Reading a nanobody interface with TusB, edit by edit

The target is the sulfurtransferase complex subunit TusB from Zhongshania, possibly just one domain of it: MRLHILNSPESLSRCQSLLVETDSLIFIEDAAVLACRQLSGVNADISLYALDDDLKRRGIIAASNVNAVTMEEFVDLCAEHSQCLSW

The starting binder is a nanobody of 119 residues: QVKLQESGGGLVQPGGSLRLSCASSVPVSSFFFMGWYRQAPGKQRELVAGILSGGSTSYADSVKGRFTISRDDAKNTVFLQMNSLTTEDTAVYYCNAVGFVGDRLSQYWGQGTQVTVSS

In silico complex, binder last:
Amino acid sequence: MRLHILNSPESLSRCQSLLVETDSLIFIEDAAVLACRQLSGVNADISLYALDDDLKRRGIIAASNVNAVTMEEFVDLCAEHSQCLSW
Amino acid sequence: QVKLQESGGGLVQPGGSLRLSCASSVPVSSFFFMGWYRQAPGKQRELVAGILSGGSTSYADSVKGRFTISRDDAKNTVFLQMNSLTTEDTAVYYCNAVGFVGDRLSQYWGQGTQVTVSS
Repeated sequence: MRLHILNSPESLSRCQSLLVETDSLIFIEDAAVLACRQLSGVNADISLYALDDDLKRRGIIAASNVNAVTMEEFVDLCAEHSQCLSW
Repeated sequence: QVKLQESGGGLVQPGGSLRLSCASSVPVSSFFFMGWYRQAPGKQRELVAGILSGGSTSYADSVKGRFTISRDDAKNTVFLQMNSLTTEDTAVYYCNAVGFVGDRLSQYWGQGTQVTVSS
């Protein structure tokens, strides 16, 4: 299982063609804006996360299918995946 | 090999301040994440403060408003400014860095520095 770490809104277009249904995405920093969007072309089986501090800092309410996580949980997610990719 | 070296721990009275430093043998800008964890006797290690490569910071609720993490790329150092200390802040504080080696994520830990808050 792979965790894709997106730090900007443009990060999704750079990784989207590589996504498989067992992958996860996490939105951090400026990519937090993606947490309230409908993500066309992203398989519904892909797990979605967002860093809660980045959501709160930006006043974003994440969509119900996006799991808000603390920074400690984010570090744990990185350790639990067999591979992490930053975009 | 990456080495992290903490300094700045010690004994301080309640209400006092300390500044912890974590010097890195490689540029701190090469890490995706750097943070400070602490572990008190009989407790699990917990994240106290973290900073991402883009500058976003996060803090444990118990330290918000009292602690500040910062990064100085020119000195290859991450700092933790700790103000308004209480006896509940007594712990060994560990520096942590997370970076990529190729497509693999690797973690690095310092040896820890003792912080003791006591009158």

The site on the target combines helical residues (Asp53, Asp54, Arg57 and a stretch from Met71 to Ala79), strand residues including Ile5, Ile28 and Gln83 to Leu85, and loop residues such as Glu29. Numbering runs sequentially along each chain, without an antibody scheme. All structures and binding changes here come from a computational model, and none is measured. Each variant is compared with its parent, the best design up to that point.

Does leucine in place of the binder's Gly50 give a stronger binder, a weaker one, or no change? A weaker one, by prediction. In the parent, this CDR2 glycine only grazes the target's Met71. With leucine the model finds no reliable pose, so there are no new contacts to read. The apparent gap may be too small for a branched side chain.

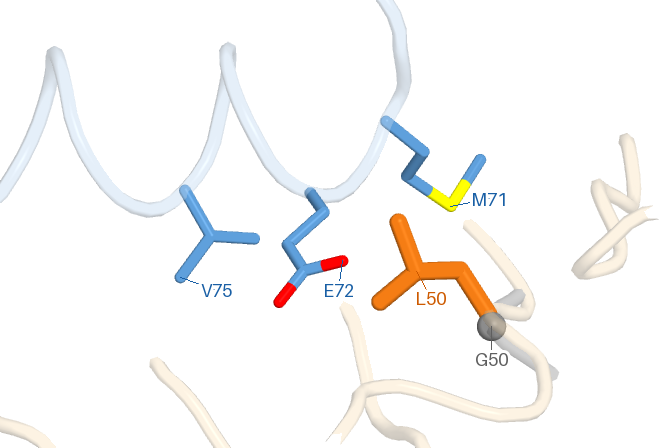
Leucine in place of Gly50, overlaid on the parent's pose near Met71, Glu72 and Val75, with the old residue gray, the new one orange and the target blue. Throughout, dashed lines are the polar contacts of just the one model drawn; the text goes by what most predictions agree on, which may be fewer bonds.

Does the variant with glycine in place of Ser58 outperform the parent? Yes, it is predicted to bind better. The binder's CDR2 serine donates or accepts a hydrogen bond with the target's Asp53 and rests against Met71, whereas glycine hardly reaches either. Losing contacts does not explain a gain, though removing the side chain may let the neighbouring surfaces settle together. Gly58 is carried forward.

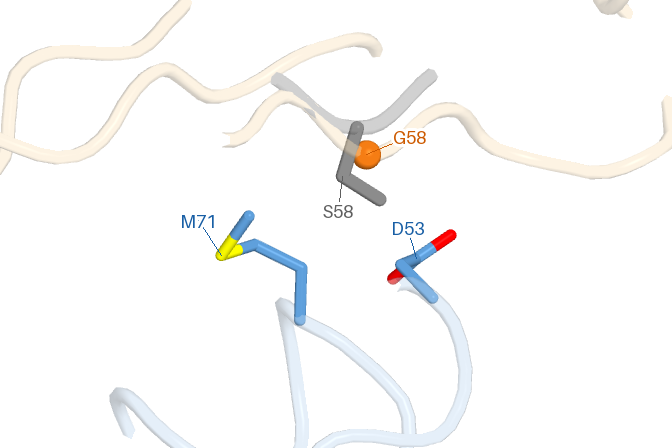
Glycine in place of Ser58, beside the target's Asp53 and Met71.

On this new parent, does leucine in place of Gly50 improve binding, or is it a liability? It is a large predicted liability. The glycine's faint contact with the target's Met71 again gives way to a complex that cannot be placed with confidence. Trimming binder position 58 has apparently made no room at position 50.

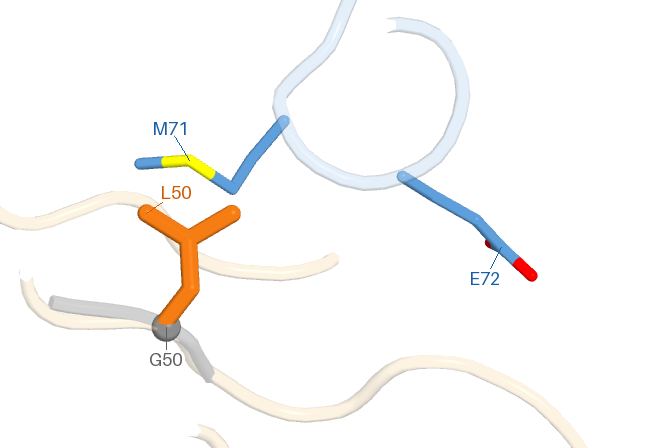
Leucine in place of Gly50, overlaid on the parent's pose near the target's Met71 and Glu72.

What does serine in place of Phe33 do to binding? It sharply weakens predicted binding. The binder's CDR1 phenylalanine lies against Met71 and Val75, an oily patch on a target helix. Serine is too short and polar to cover that patch, and the variant has no dependable pose, which suggests that the ring is an anchor.

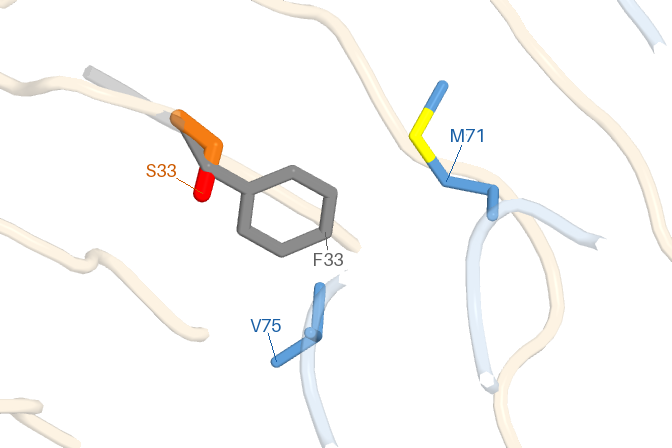
Serine in place of Phe33, overlaid on the parent's pose near the target's Met71 and Val75.

How does proline in place of Gly50 alter the interaction? The modelled interaction is greatly diminished. The light touch on the target's Met71 is replaced by an uncertain pose. Proline adds bulk, restricts the backbone and removes an amide hydrogen, any of which could disturb this part of the binder.

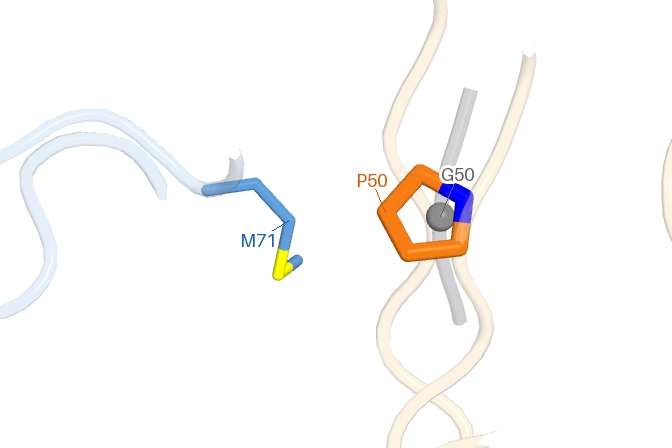
Proline in place of Gly50, beside the target's Met71.

Would you expect aspartate in place of Gly50 to destabilise the complex? Yes, the prediction is a severe destabilisation, with no trustworthy pose. Aspartate would bring a charge to where glycine skims the target's nonpolar Met71. Since uncharged leucine and proline also fare badly, the shared problem is more likely the loss of glycine's small size or backbone freedom.

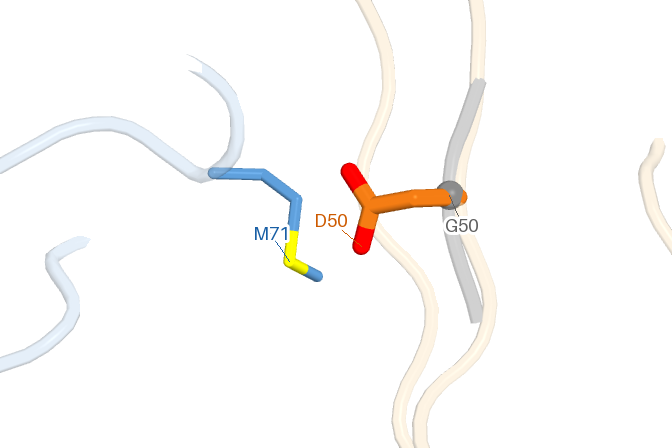
Aspartate in place of Gly50, overlaid on the parent's pose near the target's Met71.

Is the binder with alanine in place of Leu105 stronger, weaker or unchanged? It is predicted to be much stronger. In the parent this CDR3 leucine leans on the target's Cys78, and alanine keeps that contact with just a methyl group. The contacts alone do not account for so large a gain, but a shorter side chain may let the loop sit closer. Ala105 joins Gly58 in the parent.

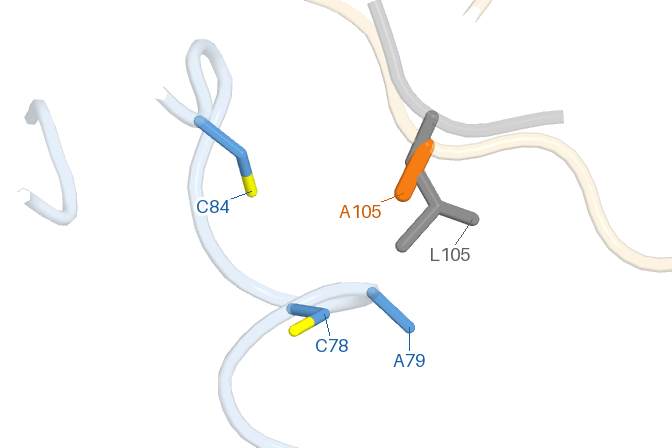
Alanine in place of Leu105, near the target's Cys78, Ala79 and Cys84.

Does serine in place of Gly50 let the binder outperform its parent? No, it underperforms badly in the prediction. Serine makes fuller contact with the target's Met71 than glycine does, but the pose shifts and the binder's Phe32 leaves the target's Ile28. Even a small side chain here seems to push the binder out of position.

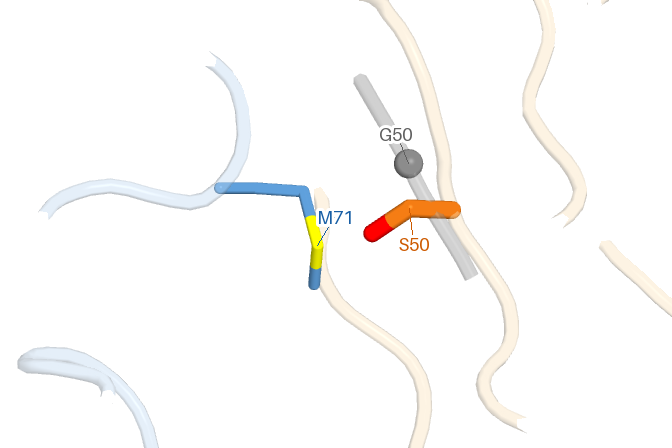
Serine in place of Gly50, beside the target's Met71.

Does alanine in place of Ser56 help binding, or is it a liability? It is a serious liability, as computed. The hydroxyl of this CDR2 serine forms a hydrogen bond with the target's Asp54. Alanine lacks that hydroxyl, and the model no longer settles on a pose. The bond probably helps fix the loop against the polar side of the site.

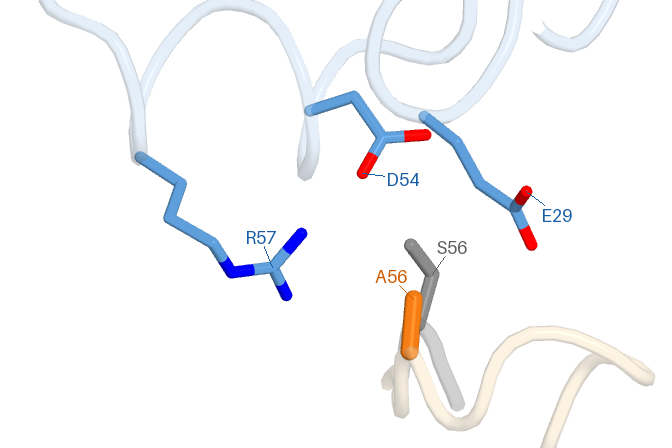
Alanine in place of Ser56, near the target's Glu29, Asp54 and Arg57.

What happens to binding with leucine in place of Phe100? Nothing notable; predicted binding holds steady. The CDR3 phenylalanine contacts the target's Cys84, and leucine reaches both Cys84 and Ser86. Elsewhere, the binder's Phe32 trades the target's Ile28 for Cys78, while the binder's Leu52 picks up Ile28 and Glu29. The gains and losses appear to cancel, and Phe100 stays.

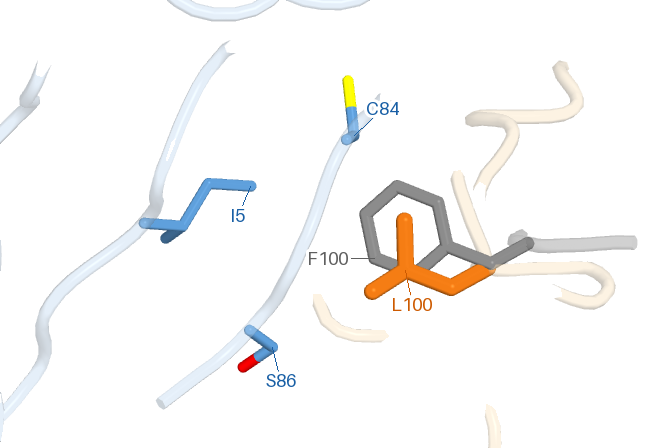
Leucine in place of Phe100, near the target's Ile5, Cys84 and Ser86.

How does leucine in place of Val98 change the interaction? The computed interaction is enhanced. The binder's CDR3 valine only brushes the target's Val75, while the longer leucine packs against Cys78. The extra reach plausibly fills a nonpolar space along the helix. Leu98 is carried forward with Gly58 and Ala105.

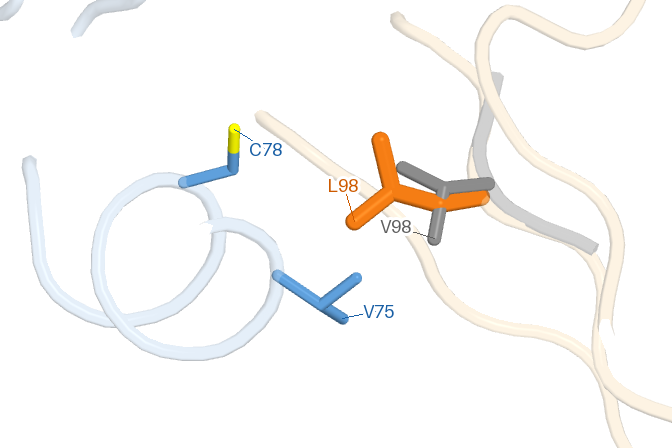
Leucine in place of Val98, beside the target's Val75 and Cys78.

Would you expect phenylalanine in place of Gln107 to destabilise the complex? No, predicted stability stays about the same. The CDR3 glutamine has only glancing contact with the target's Val75 and Ala79, and the ring lies against both. The match is chemically reasonable, but this extra packing brings no clear benefit, so the parent keeps Gln107.

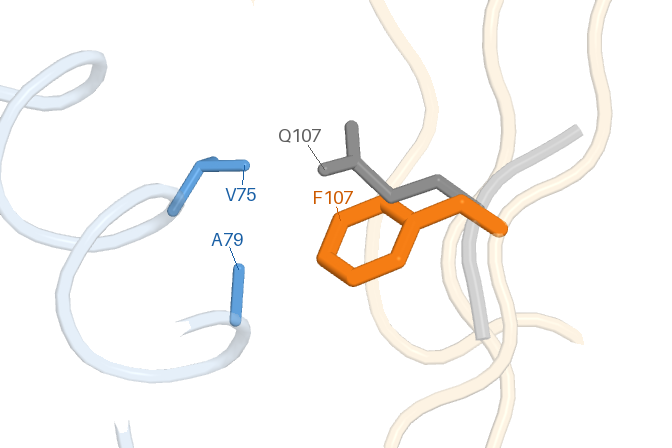
Phenylalanine in place of Gln107, beside the target's Val75 and Ala79.

With Leu98 now present, does leucine in place of Phe100 make the binder stronger, weaker or no different? Weaker, according to the model. Either side chain contacts the target's Cys84, but this time leucine does not add Ser86. The binder's Phe32 again moves from the target's Ile28 to Cys78, and the binder's Leu52 and Leu98 gain Ile28 and Val75 respectively. Meanwhile the binder's Asp103 loses the target's Leu85, which may tip the balance. An edit that is neutral in one parent can be costly in another.

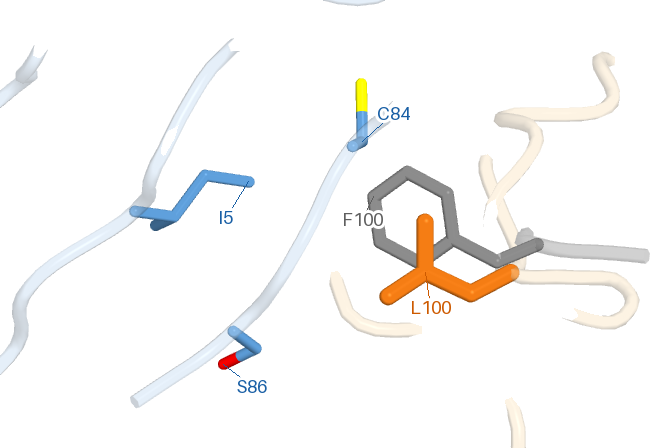
Leucine in place of Phe100 in the Leu98 parent, near the target's Ile5, Cys84 and Ser86.

Does the variant with leucine in place of Phe32 outperform the parent? No, they are predicted to perform alike. The CDR1 ring spans the target's Ile5, Ile28 and Phe74, and leucine retains only Phe74. However, the binder's Leu52 gains the target's Ile28 and Glu29, and its Ser56 gains a hydrogen bond to Glu29, which may compensate. The parent keeps Phe32.

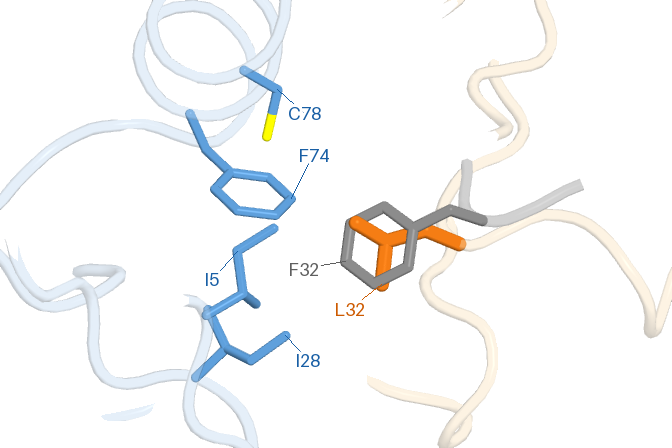
Leucine in place of Phe32, near the target's Ile5, Ile28, Phe74 and Cys78.

Is tyrosine in place of Ala105 an improvement or a liability? It is predicted to be a heavy liability. Tyrosine keeps alanine's contact with the target's Cys78 and adds Cys84, while the binder's Leu98 gains the target's Val75. Added contacts do not explain the loss. With alanine ahead of both leucine and tyrosine, the likely reading is that bulk fits poorly here.

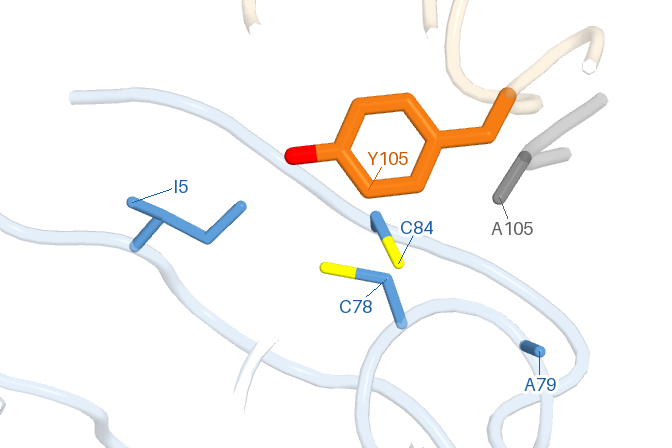
Tyrosine in place of Ala105, near the target's Ile5, Cys78, Ala79 and Cys84.

What does leucine in place of Gly58 do to binding? It greatly weakens modelled binding. Where glycine scarcely meets the target's Asp53 and Met71, leucine presses on Met71 and Phe74. The pose shifts, and the binder's Phe32 loses the target's Ile28 and Phe74 while its Phe33 loses Met71. Leucine seems to gain its own contacts by displacing the CDR1 rings, consistent with glycine's advantage over serine here.

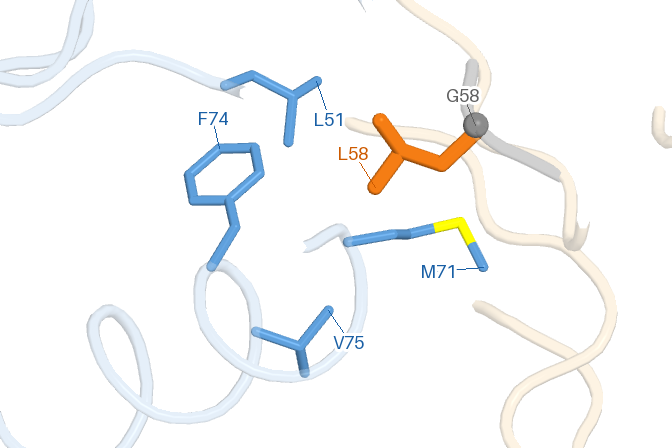
Leucine in place of Gly58, with the parent overlaid on the new pose, near the target's Leu51, Met71, Phe74 and Val75.

How does asparagine in place of Gly102 affect the interaction? It is predicted to enhance it. Neither residue holds a lasting contact with the target, but the binder's nearby Phe100 gains the target's Ile5 and Cys78. The effect is presumably indirect: asparagine suits turns and may favor a CDR3 shape that seats the ring more fully. Asn102 is kept.

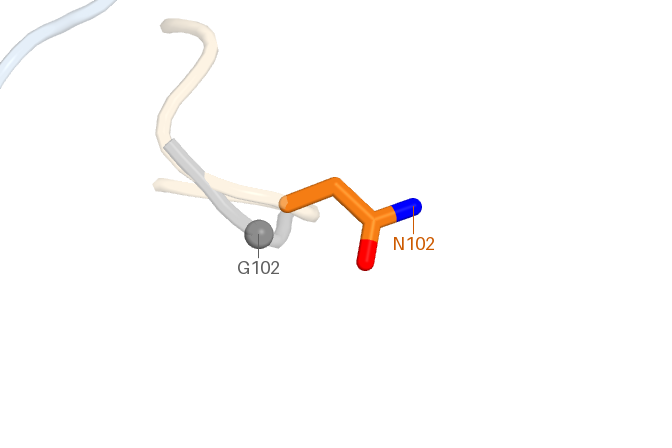
Asparagine in place of Gly102, with no target residue close enough to be drawn.

The best design overall therefore carries Gly58, Leu98, Asn102 and Ala105. It is predicted to bind far better than the start, with a confidently modelled interface, and its sequence is: QVKLQESGGGLVQPGGSLRLSCASSVPVSSFFFMGWYRQAPGKQRELVAGILSGGSTGYADSVKGRFTISRDDAKNTVFLQMNSLTTEDTAVYYCNALGFVNDRASQYWGQGTQVTVSS

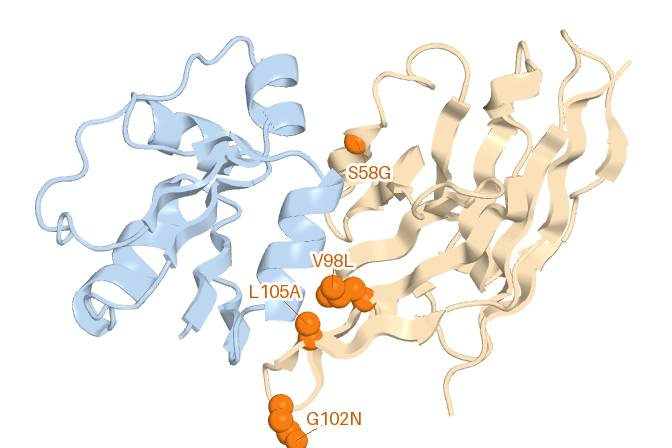
The final complex, with the target pale blue, the binder pale orange and the side chains that differ from the start as orange spheres.

For this target, the predictions favor nonpolar cover over the helix bearing Met71, Phe74, Val75 and Cys78. The binder's Phe33 appears to be an anchor, supported by Leu47 and Leu52. Position 32 accepts phenylalanine or leucine, while phenylalanine is the safer choice at 100, where it reaches the target's Ile5, Cys78 and Cys84. Leucine is preferred to valine at 98, although its Cys78 contact is not evident in the final model.

Around that patch, the predictions favor keeping the hydroxyl of the binder's Ser56 for the target's Asp54. The final model also has backbone hydrogen bonds from the binder's Gly54 and Thr57 to the target's Glu29 and Arg57, and bonds from the binder's Asp103 to the target's Gln83 and Cys84 backbone, none probed by a direct edit. Asparagine is favored over glycine at binder position 102.

Elsewhere the predictions favor very small binder residues: glycine at 50 and 58, and alanine at 105. What to avoid is bulk at those positions, even when it adds contacts, along with the loss of the Phe33 ring or the Ser56 hydroxyl.